# Nanobody replacements at the surface of a Morganellaceae transposase

A tyrosine on a helix lies at the center of this site on a Morganellaceae transposase, with a strand running nearby. The starting design, a 119-residue nanobody, meets both mainly through CDR2.

Target sequence, possibly one domain of the protein: MVITEAANSEIIIASFITERRKHHRCVDAALLATPVRASSVGVLFRKTTITGKANHMMRAYKIICKEADRDR

Starting nanobody: QVQLQESGGGLVQAGGSLRLSCAASGSTDHINVYGWYRQAPGKEREFVAAIHRGGIILYRDSVKGRFTISRDNAKNTVYLQMNSLKPEDTAVYYCAADRDSYYDEFDYWGQGTQVTVSS

In silico complex, binder last:
């Protein structure tokens, strides 16, 4: 049972092991800055699902995308 | 400049499926995020889904598990596969694109495509 009055959202980050450091950096950036939860599965192909209240999740998404583009 | 053109809308019965397409043209090399928004009559435009060039996806909770966002880089096209449609999904669906910033609204918008879900 999920109790979600504030319209929760879901972020999905998936990558192959060759981008594992970037994957973890992105997830860590979101967790440090926003009150969201993360759950990861997989070793060679990793999928991290991030969930939380919609306002926190929009901010988390922006942080994740900015971090993913950092080295561009 | 970037132009976005939506297609694939229409009338469908509840429980049905539609696939929306958003063809992007112009200076698309710097687009970081594509998104789908929707607006029902008398309501504010609301976020539906977004996909980052690196594959990072965000879904509004009410559509997760039913809608899937994807992109075809070869065709510069973003898709929204909508399954298990409900009457409350009835809206004009807009494609949006954001090229450089994550603190402003999306830079580019399509004209919209109507989705009508009958009970």
């Amino acid at each position: 049972m999920v109790i979600t009055e504030a319209a929760n959202s879901e972020i999905i980050i998936a990558s192959f092991i060759t981008e594992r450091r970037k994957h973890h950096r992105c997830v860590d950036a979101a967790l440090l800055a926003t009150p969201v939860r993360a759950s990861s599965v997989g070793v060679l192909f990793r999928k991290t699902t991030i969930t939380g209240k919609a306002n926190h999740m929009m901010r988390a998404y922006k942080i994740i995308c900015k971090e993913a583009d950092r080295d561009r | 400049q970037v132009q976005l053109q939506e297609s694939g809308g229409g009338l469908v019965q509840a429980g049905g499926s539609l696939r929306l397409s958003c063809a992007a043209s112009g200076s698309t090399d710097h687009i970081n995020v594509y998104g789908w928004y929707r607006q029902a009559p008398g309501k504010e435009r609301e976020f539906v889904a977004a996909i980052h060039r690196g594959g990072i996806i965000l879904y509004r909770d009410s559509v997760k598990g039913r809608f899937t966002i994807s992109r075809d880089n070869a065709k510069n096209t973003v898709y929204l596969q909508m399954n298990s449609l409900k009457p409350e999904d009835t809206a004009v669906y807009y494609c949006a694109a954001d090229r450089d910033s994550y603190y402003d609204e999306f830079d580019y918008w399509g004209q919209g495509t109507q989705v009508t879900v009958s009970s």

All structures and binding effects are computed from models of the complex, not measured. Numbering is sequential along each chain and follows no antibody scheme. Replacements are always in the binder, and each candidate is compared with the parent sequence, the best design up to that point.

## Leucine 58 to asparagine

Binder Leu58, in CDR2, rests against target Ile11, Met58 and the central Tyr61. The predicted outcome of asparagine here is a large loss of binding. No reliable pose emerges, perhaps because this parent depends on leucine to bridge strand and helix.

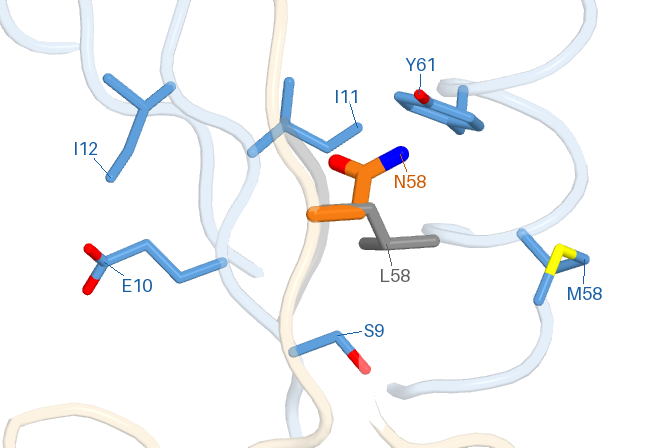
Leucine 58 to asparagine is overlaid on the parent pose, with the old side chain gray, the new one orange and target residues, including Ile11, Met58 and Tyr61, blue. Dashes in these pictures mark polar contacts in a single prediction; only those that persist from model to model count as bonds in the text.

## Isoleucine 56 to leucine, leucine 58 to glycine, tyrosine 102 to phenylalanine

Binder Ile56 contacts target Ile13, Tyr61 and Ile64, sharing the tyrosine with Leu58. CDR3 Tyr102 lies along target Lys62, Cys65 and Lys66 and hydrogen-bonds to Asp69. This candidate is a much weaker predicted hit than the parent sequence and cannot be placed confidently. Losing the side chain at 58 could contribute, although no replacement is isolated.

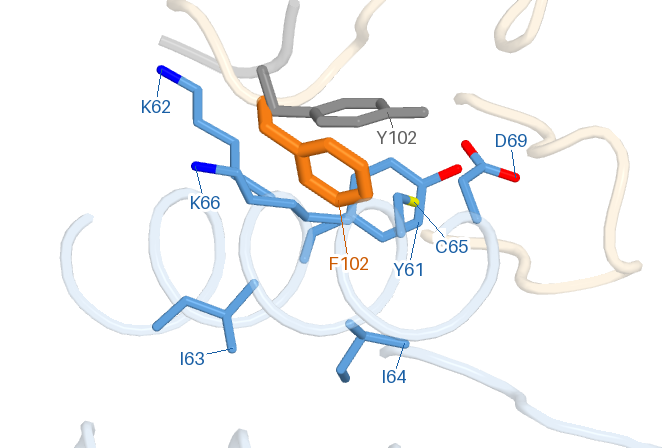
Tyrosine 102 to phenylalanine is overlaid on the parent pose near target Cys65, Lys66 and Asp69.

## Asparagine 32 to lysine, histidine 52 to isoleucine, leucine 58 to valine

CDR1 Asn32 grazes target Asp69 and Arg72, while CDR2 His52 contacts target Cys65 and hydrogen-bonds to Asp69. With these two and Leu58 replaced, modelled association seems to deteriorate sharply. The pose is uncertain; isoleucine cannot make histidine's side-chain bond, and valine may reach the target less well than leucine.

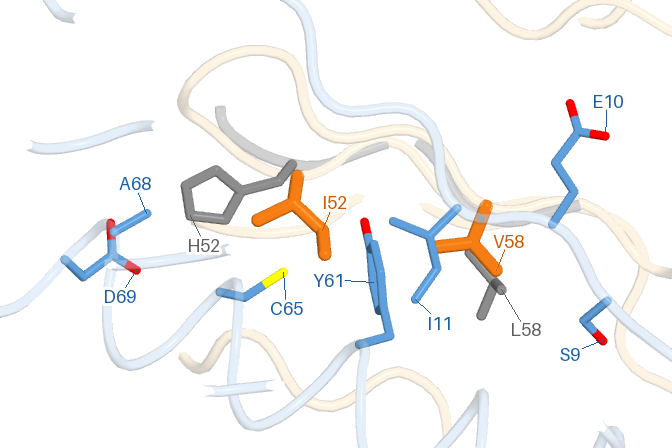
Leucine 58 to valine and histidine 52 to isoleucine are overlaid on the parent pose near target Ile11, Tyr61 and Asp69.

## Leucine 58 to threonine

Threonine takes the place of the leucine between target Ile11, Met58 and Tyr61. The model reports severely impaired binding and no dependable pose. A short, beta-branched side chain probably fills this space poorly.

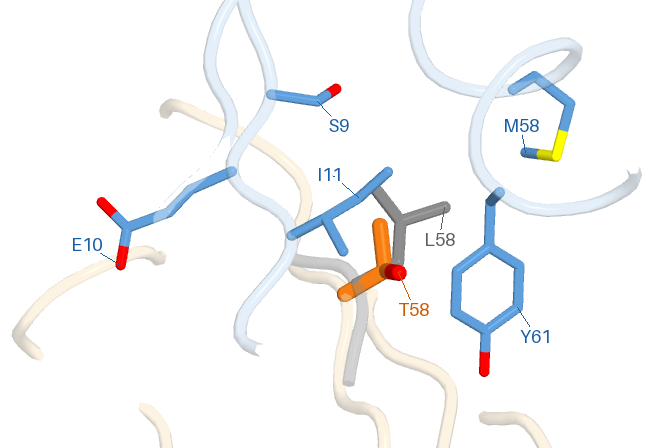
Leucine 58 to threonine is overlaid on the parent pose near target Ile11, Met58 and Tyr61.

## Alanine 50 to isoleucine, isoleucine 56 to arginine

Both original CDR2 residues lie against target Tyr61. When the replacements enter the parent sequence, predicted binding declines steeply, leaving no convincing pose. Ile50 may crowd the ring, or Arg56 may bring charge into a nonpolar patch.

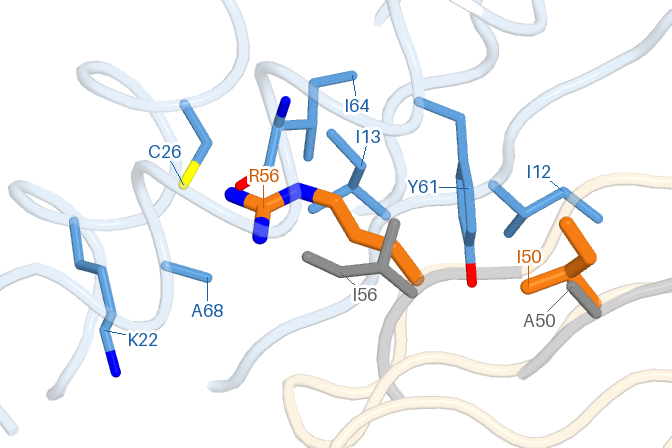
Isoleucine 56 to arginine and alanine 50 to isoleucine are overlaid on the parent pose near target Ile13, Tyr61 and Ile64.

## Histidine 52 to leucine, tyrosine 59 to threonine, tyrosine 103 to tryptophan

Binder His52 bonds to target Asp69, CDR2 Tyr59 rests on target Ile12, and CDR3 Tyr103 brushes target Lys62. For this variant, binding probably deteriorates greatly, according to the model. No pose is trustworthy, and losing histidine's polar side chain is one possible cause.

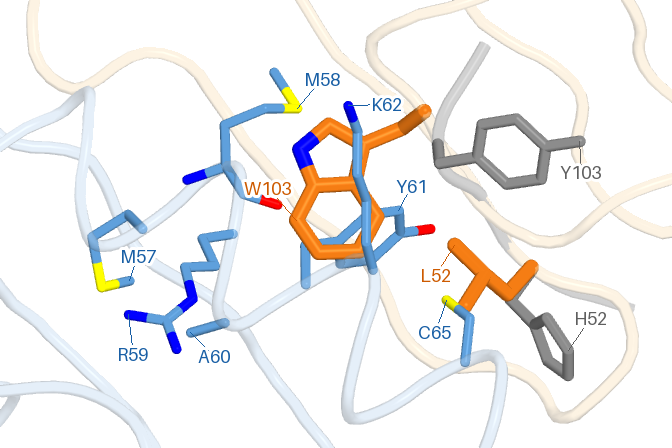
Histidine 52 to leucine and tyrosine 103 to tryptophan are overlaid on the parent pose near target Tyr61, Lys62 and Cys65.

## Isoleucine 57 to leucine

CDR2 Ile57 pairs with target Ile12 through a hydrogen bond between backbones. The computed outcome of leucine here is a gain in binding. Leu57 keeps the bond and also packs against Ile12, suggesting that branching farther from the backbone suits this strand. The replacement is carried forward.

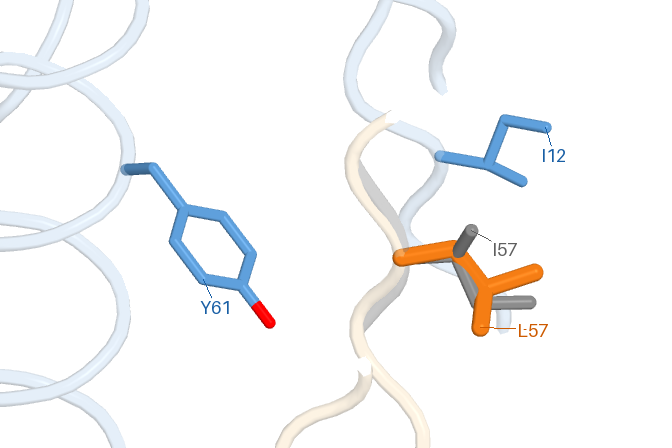
Isoleucine 57 to leucine appears with target Ile12 and Tyr61.

## Isoleucine 56 to phenylalanine

Binder Ile56 sits among target Ile13, Tyr61 and Ile64. The phenylalanine candidate is a much weaker predicted hit than the parent sequence. In a shifted pose, Phe56 meets target Ile3, Cys65 and Ala68, and binder His52 loses its bond to target Asp69. The ring is probably too bulky for the original niche.

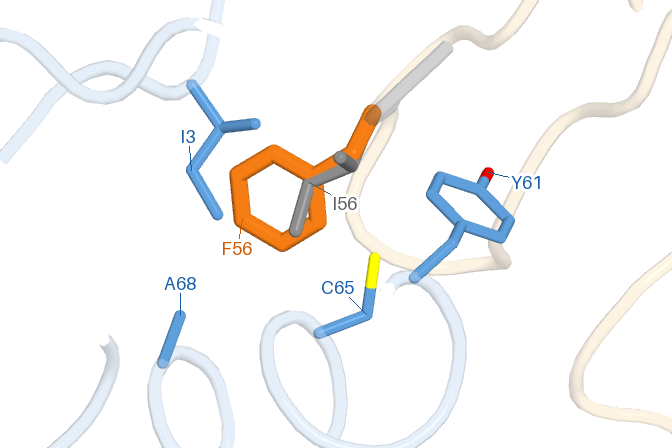
Isoleucine 56 to phenylalanine appears near target Ile3, Cys65 and Ala68, with the parent overlaid on the new pose.

## Asparagine 32 to serine, aspartate 98 to asparagine

Binder Asn32 only grazes target Asp69, and CDR3 Asp98 makes no lasting contact. With both replacements, modelled association seems to improve. Binder Ser32 and Tyr103 now hydrogen-bond to target Asp69, and binder Val33 and Tyr103 reach target Cys65. Serine may position its hydroxyl well for the carboxylate, though Asn98, still out of contact, could act indirectly. Both are retained.

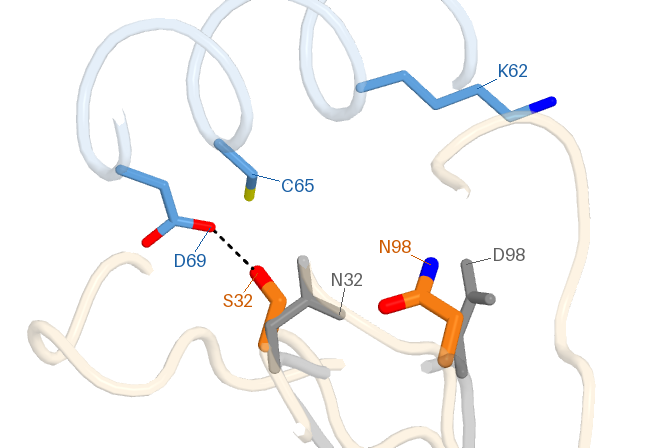
Asparagine 32 to serine and aspartate 98 to asparagine appear with target Lys62, Cys65 and Asp69.

## Asparagine 98 to aspartate, aspartate 100 to serine, tyrosine 103 to serine

In CDR3, Asn98 has no steady partner, Asp100 skims target Asp69, and Tyr103 covers target Cys65, Lys66 and Asp69. The model reports essentially unaltered binding. Asp98 forms a salt bridge with target Lys62, and Ser103 a backbone hydrogen bond, possibly offsetting the lost tyrosine contacts. The parent sequence stays.

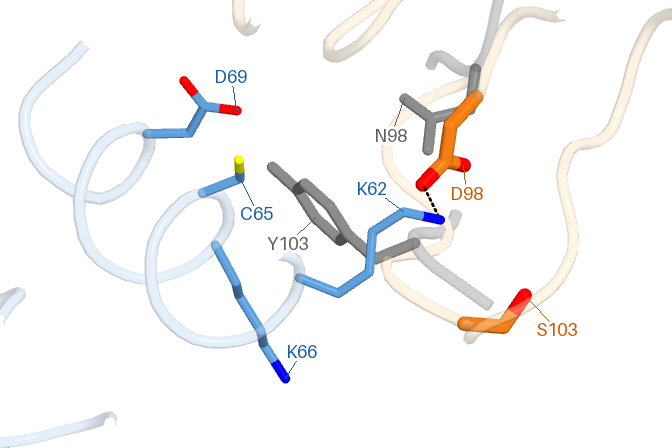
Tyrosine 103 to serine and asparagine 98 to aspartate appear with target Lys62, Cys65, Lys66 and Asp69.

## Leucine 58 to asparagine in the current parent

Binder Leu58 still touches target Ile11, Met58 and Tyr61. When asparagine is introduced into this parent sequence, predicted binding declines sharply. The nanobody adopts a different pose, with Asn58 bonded to the backbone of target Leu31. This parent too appears to rely on leucine's nonpolar packing.

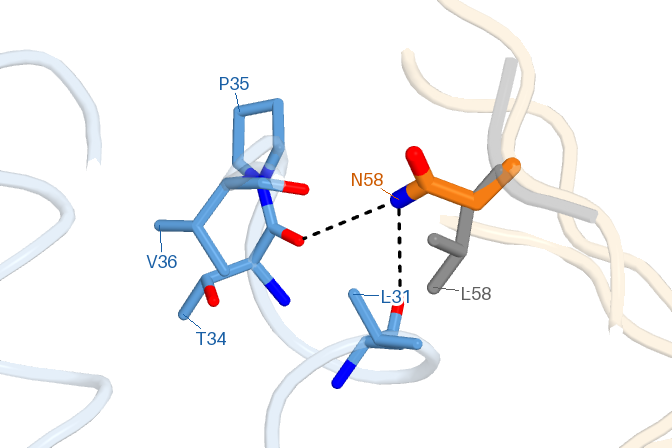
Leucine 58 to asparagine appears near target Leu31 and Thr34, with the parent overlaid on the new pose.

## Valine 33 to isoleucine, leucine 58 to asparagine, tyrosine 102 to glutamate

CDR1 Val33 contacts target Tyr61 and Cys65, binder Leu58 spans strand and helix, and binder Tyr102 now lacks a steady contact. For this variant, binding probably improves, by the model's estimate. Asn58 hydrogen-bonds to target Ser9 while touching Ile11 and Tyr61. Ile33 keeps valine's partners, and Glu102 has none.

Because Asn58 alone is strongly disfavored in the same parent, one or both companions must change the result. The larger Ile33 might steady the pose, or Glu102 might favor the target's nearby lysines, but the contacts do not settle this. All three are carried forward.

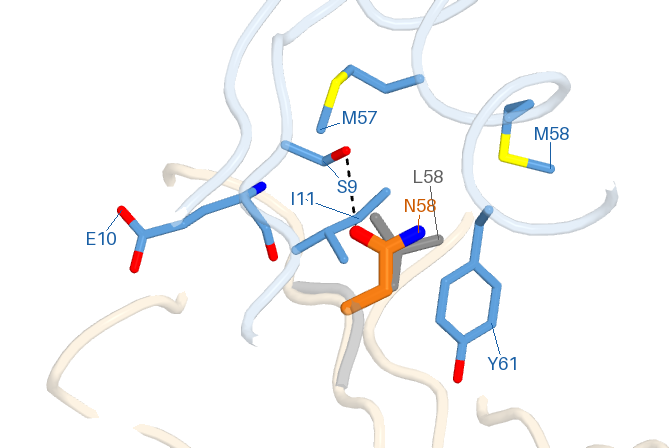
Leucine 58 to asparagine appears with target Ser9, Ile11 and Tyr61.

## Histidine 52 to alanine

Binder His52 lies against target Cys65 and Asp69 and hydrogen-bonds to the latter. The predicted outcome of alanine is a large loss of binding, with no reliable pose. This single replacement suggests that the imidazole anchors CDR2 to the helix.

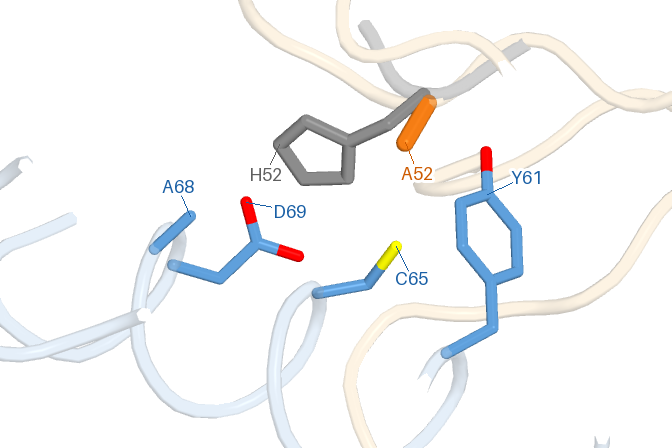
Histidine 52 to alanine is overlaid on the parent pose near target Tyr61, Cys65 and Asp69.

## Isoleucine 51 to leucine, aspartate 100 to threonine

CDR2 Ile51 and CDR3 Asp100 make only glancing contact with target Tyr61 and Asp69, respectively. The candidate is a far weaker computed hit than the parent sequence. The pose shifts, separating framework Phe47 from target Met58 and binder Tyr103 from target Cys65 and Lys66. Neither new residue holds a contact, so the effect may arise through loop shape.

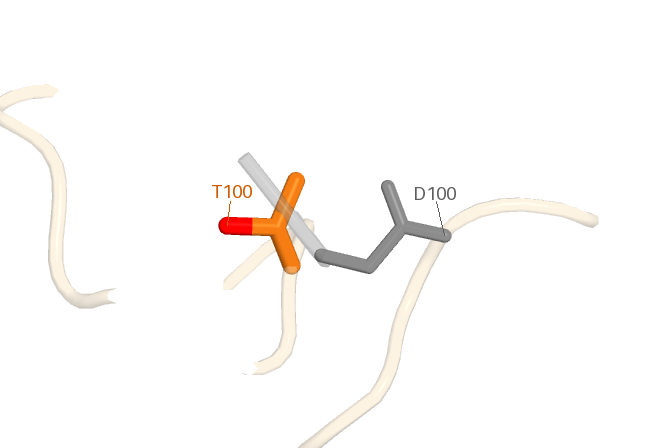
Aspartate 100 to threonine appears with the parent overlaid on the new pose and no target residue near enough to draw.

## Asparagine 58 to aspartate

Binder Asn58 bonds to target Ser9 and touches Ile11 and Tyr61. With aspartate, modelled association seems to deteriorate severely, and placement becomes uncertain. The two side chains are similar in shape, so the likely cost is a partly buried negative charge near target Glu10.

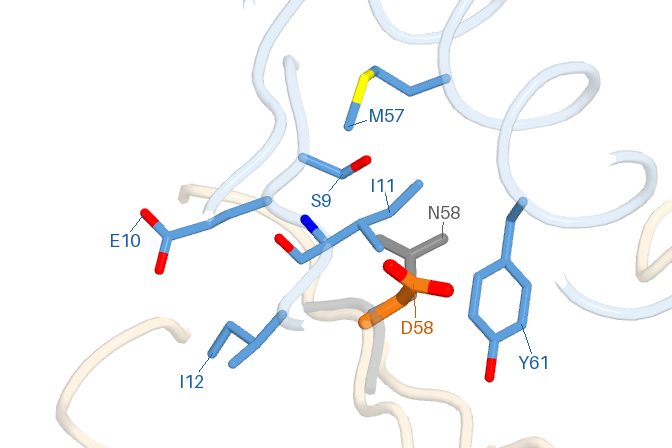
Asparagine 58 to aspartate is overlaid on the parent pose near target Ser9, Glu10, Ile11 and Tyr61.

## Tyrosine 34 to methionine, asparagine 98 to aspartate, tyrosine 103 to threonine

CDR1 Tyr34 and CDR3 Asn98 have no persistent partners, whereas binder Tyr103 covers target Cys65, Lys66 and Asp69. The model reports about the same binding. Thr103 makes a backbone hydrogen bond with target Lys62, and binder Asp98 and Glu102 form salt bridges with target Lys62 and Lys66, respectively. Charge pairing may again compensate for the missing ring. The parent sequence is kept.

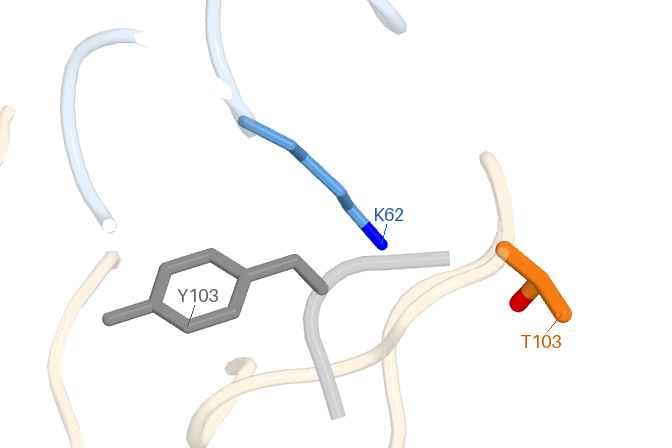
Tyrosine 103 to threonine appears near target Lys62, with the parent overlaid on the new pose.

## Asparagine 58 to leucine, tyrosine 103 to aspartate

Binder Asn58 hydrogen-bonds to target Ser9, and binder Tyr103 to target Asp69. When both are replaced in the parent sequence, predicted binding declines steeply. Leu58 recovers its earlier packing but cannot bond to Ser9, and Asp103 makes only a backbone hydrogen bond with target Lys62. Exchanging the ring for an acid near target Asp69 may be costly, although the two effects are not separated.

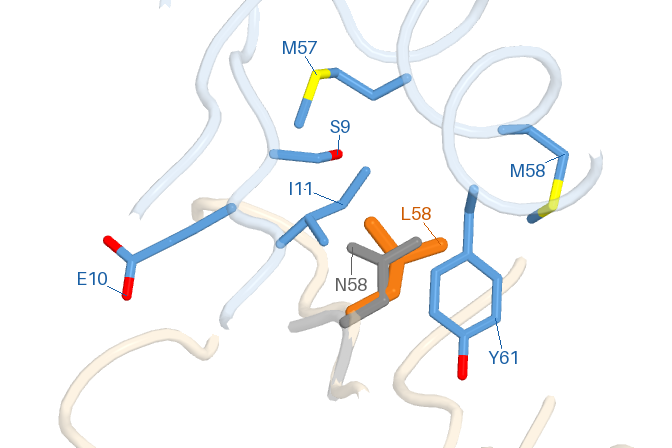
Asparagine 58 to leucine appears with target Ser9, Ile11, Met58 and Tyr61.

## Isoleucine 51 to tryptophan, asparagine 58 to methionine

Binder Ile51 brushes target Tyr61, while binder Asn58 sits among target Ser9, Ile11 and Tyr61. For this variant, binding probably deteriorates, as modelled. Trp51 remains peripheral. The new methionine packs more widely, reaching target Met57 and Met58, but lacks the bond to Ser9, and binder Leu57 no longer rests on target Ile12. These losses may outweigh the added packing.

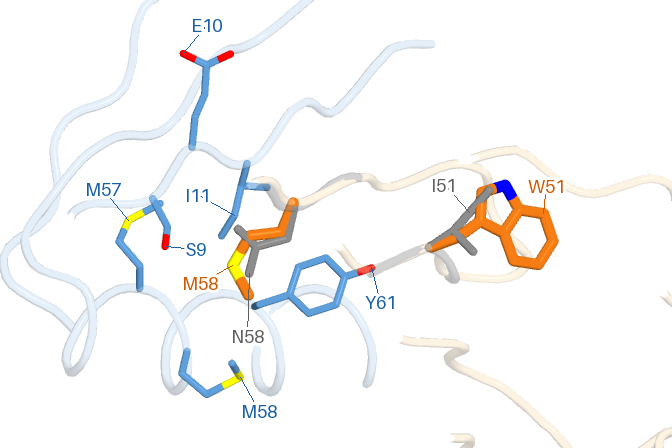
Asparagine 58 to methionine and isoleucine 51 to tryptophan appear with target Ser9, Met57, Met58 and Tyr61.

## Leucine 57 to isoleucine, tyrosine 103 to serine

Binder Leu57 lies against target Ile12, and binder Tyr103 against target Cys65, Lys66 and Asp69. The computed outcome is a large loss of binding. Ile57 keeps only the backbone bond, and Ser103 scarcely reaches target Lys62. Packing probably suffers on both strand and helix, with no binder Asp98 to compensate.

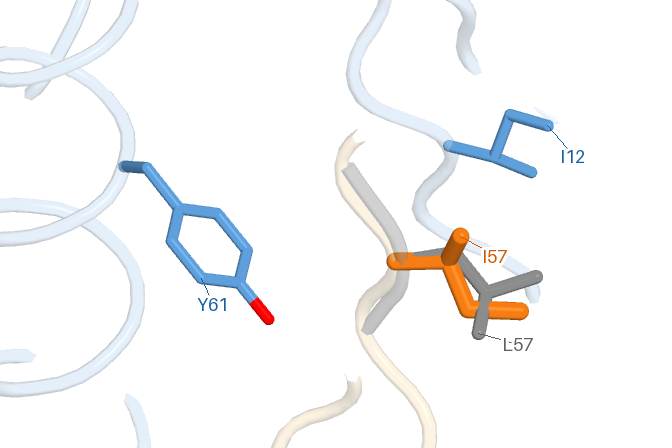
Leucine 57 to isoleucine appears with target Ile12 and Tyr61.

## The resulting design

The best design overall is the candidate that introduces Ile33, Asn58 and Glu102 alongside the earlier Ser32, Leu57 and Asn98. It is predicted to bind far better than the starting nanobody, and its interface is modelled with confidence.

Final nanobody: QVQLQESGGGLVQAGGSLRLSCAASGSTDHISIYGWYRQAPGKEREFVAAIHRGGILNYRDSVKGRFTISRDNAKNTVYLQMNSLKPEDTAVYYCAANRDSEYDEFDYWGQGTQVTVSS

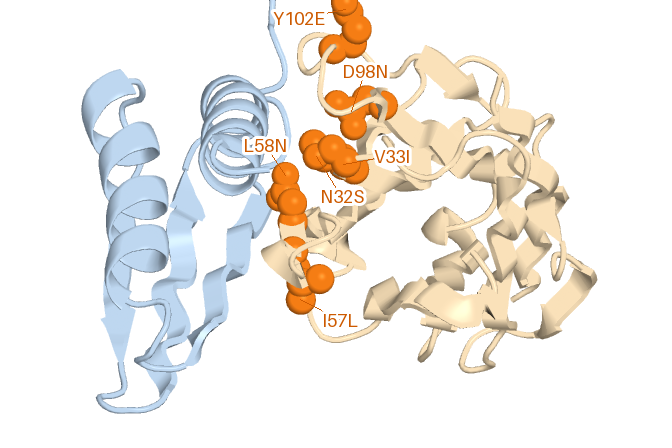
The whole final complex shows the target in pale blue and the binder in pale orange, with side chains that differ from the start as orange spheres.

## What the predictions favor

The predictions favor a binder whose backbone at 57, 59 and 61 pairs with target Ile12, Glu10 and Asn8, with leucine preferred over isoleucine at 57. Around target Tyr61, the best design places compact nonpolar side chains at 33, 50 and 56. Position 58 depends on context: leucine suits the earlier parents, while asparagine, bonded to target Ser9, is favored only in the company of Ile33 and Glu102.

Target Asp69 is best met by hydrogen-bond donors, namely binder Ser32, His52 and Tyr103, with the clearest evidence for His52. Small polar residues at 103 are tolerated only in candidates where Asp98 also pairs with target Lys62.

The models argue against removing His52, placing an aromatic ring at 56, or using threonine or aspartate at 58. Arginine at 56, added bulk at 50 and changes at 51 also warrant caution, although that evidence comes only from combined replacements.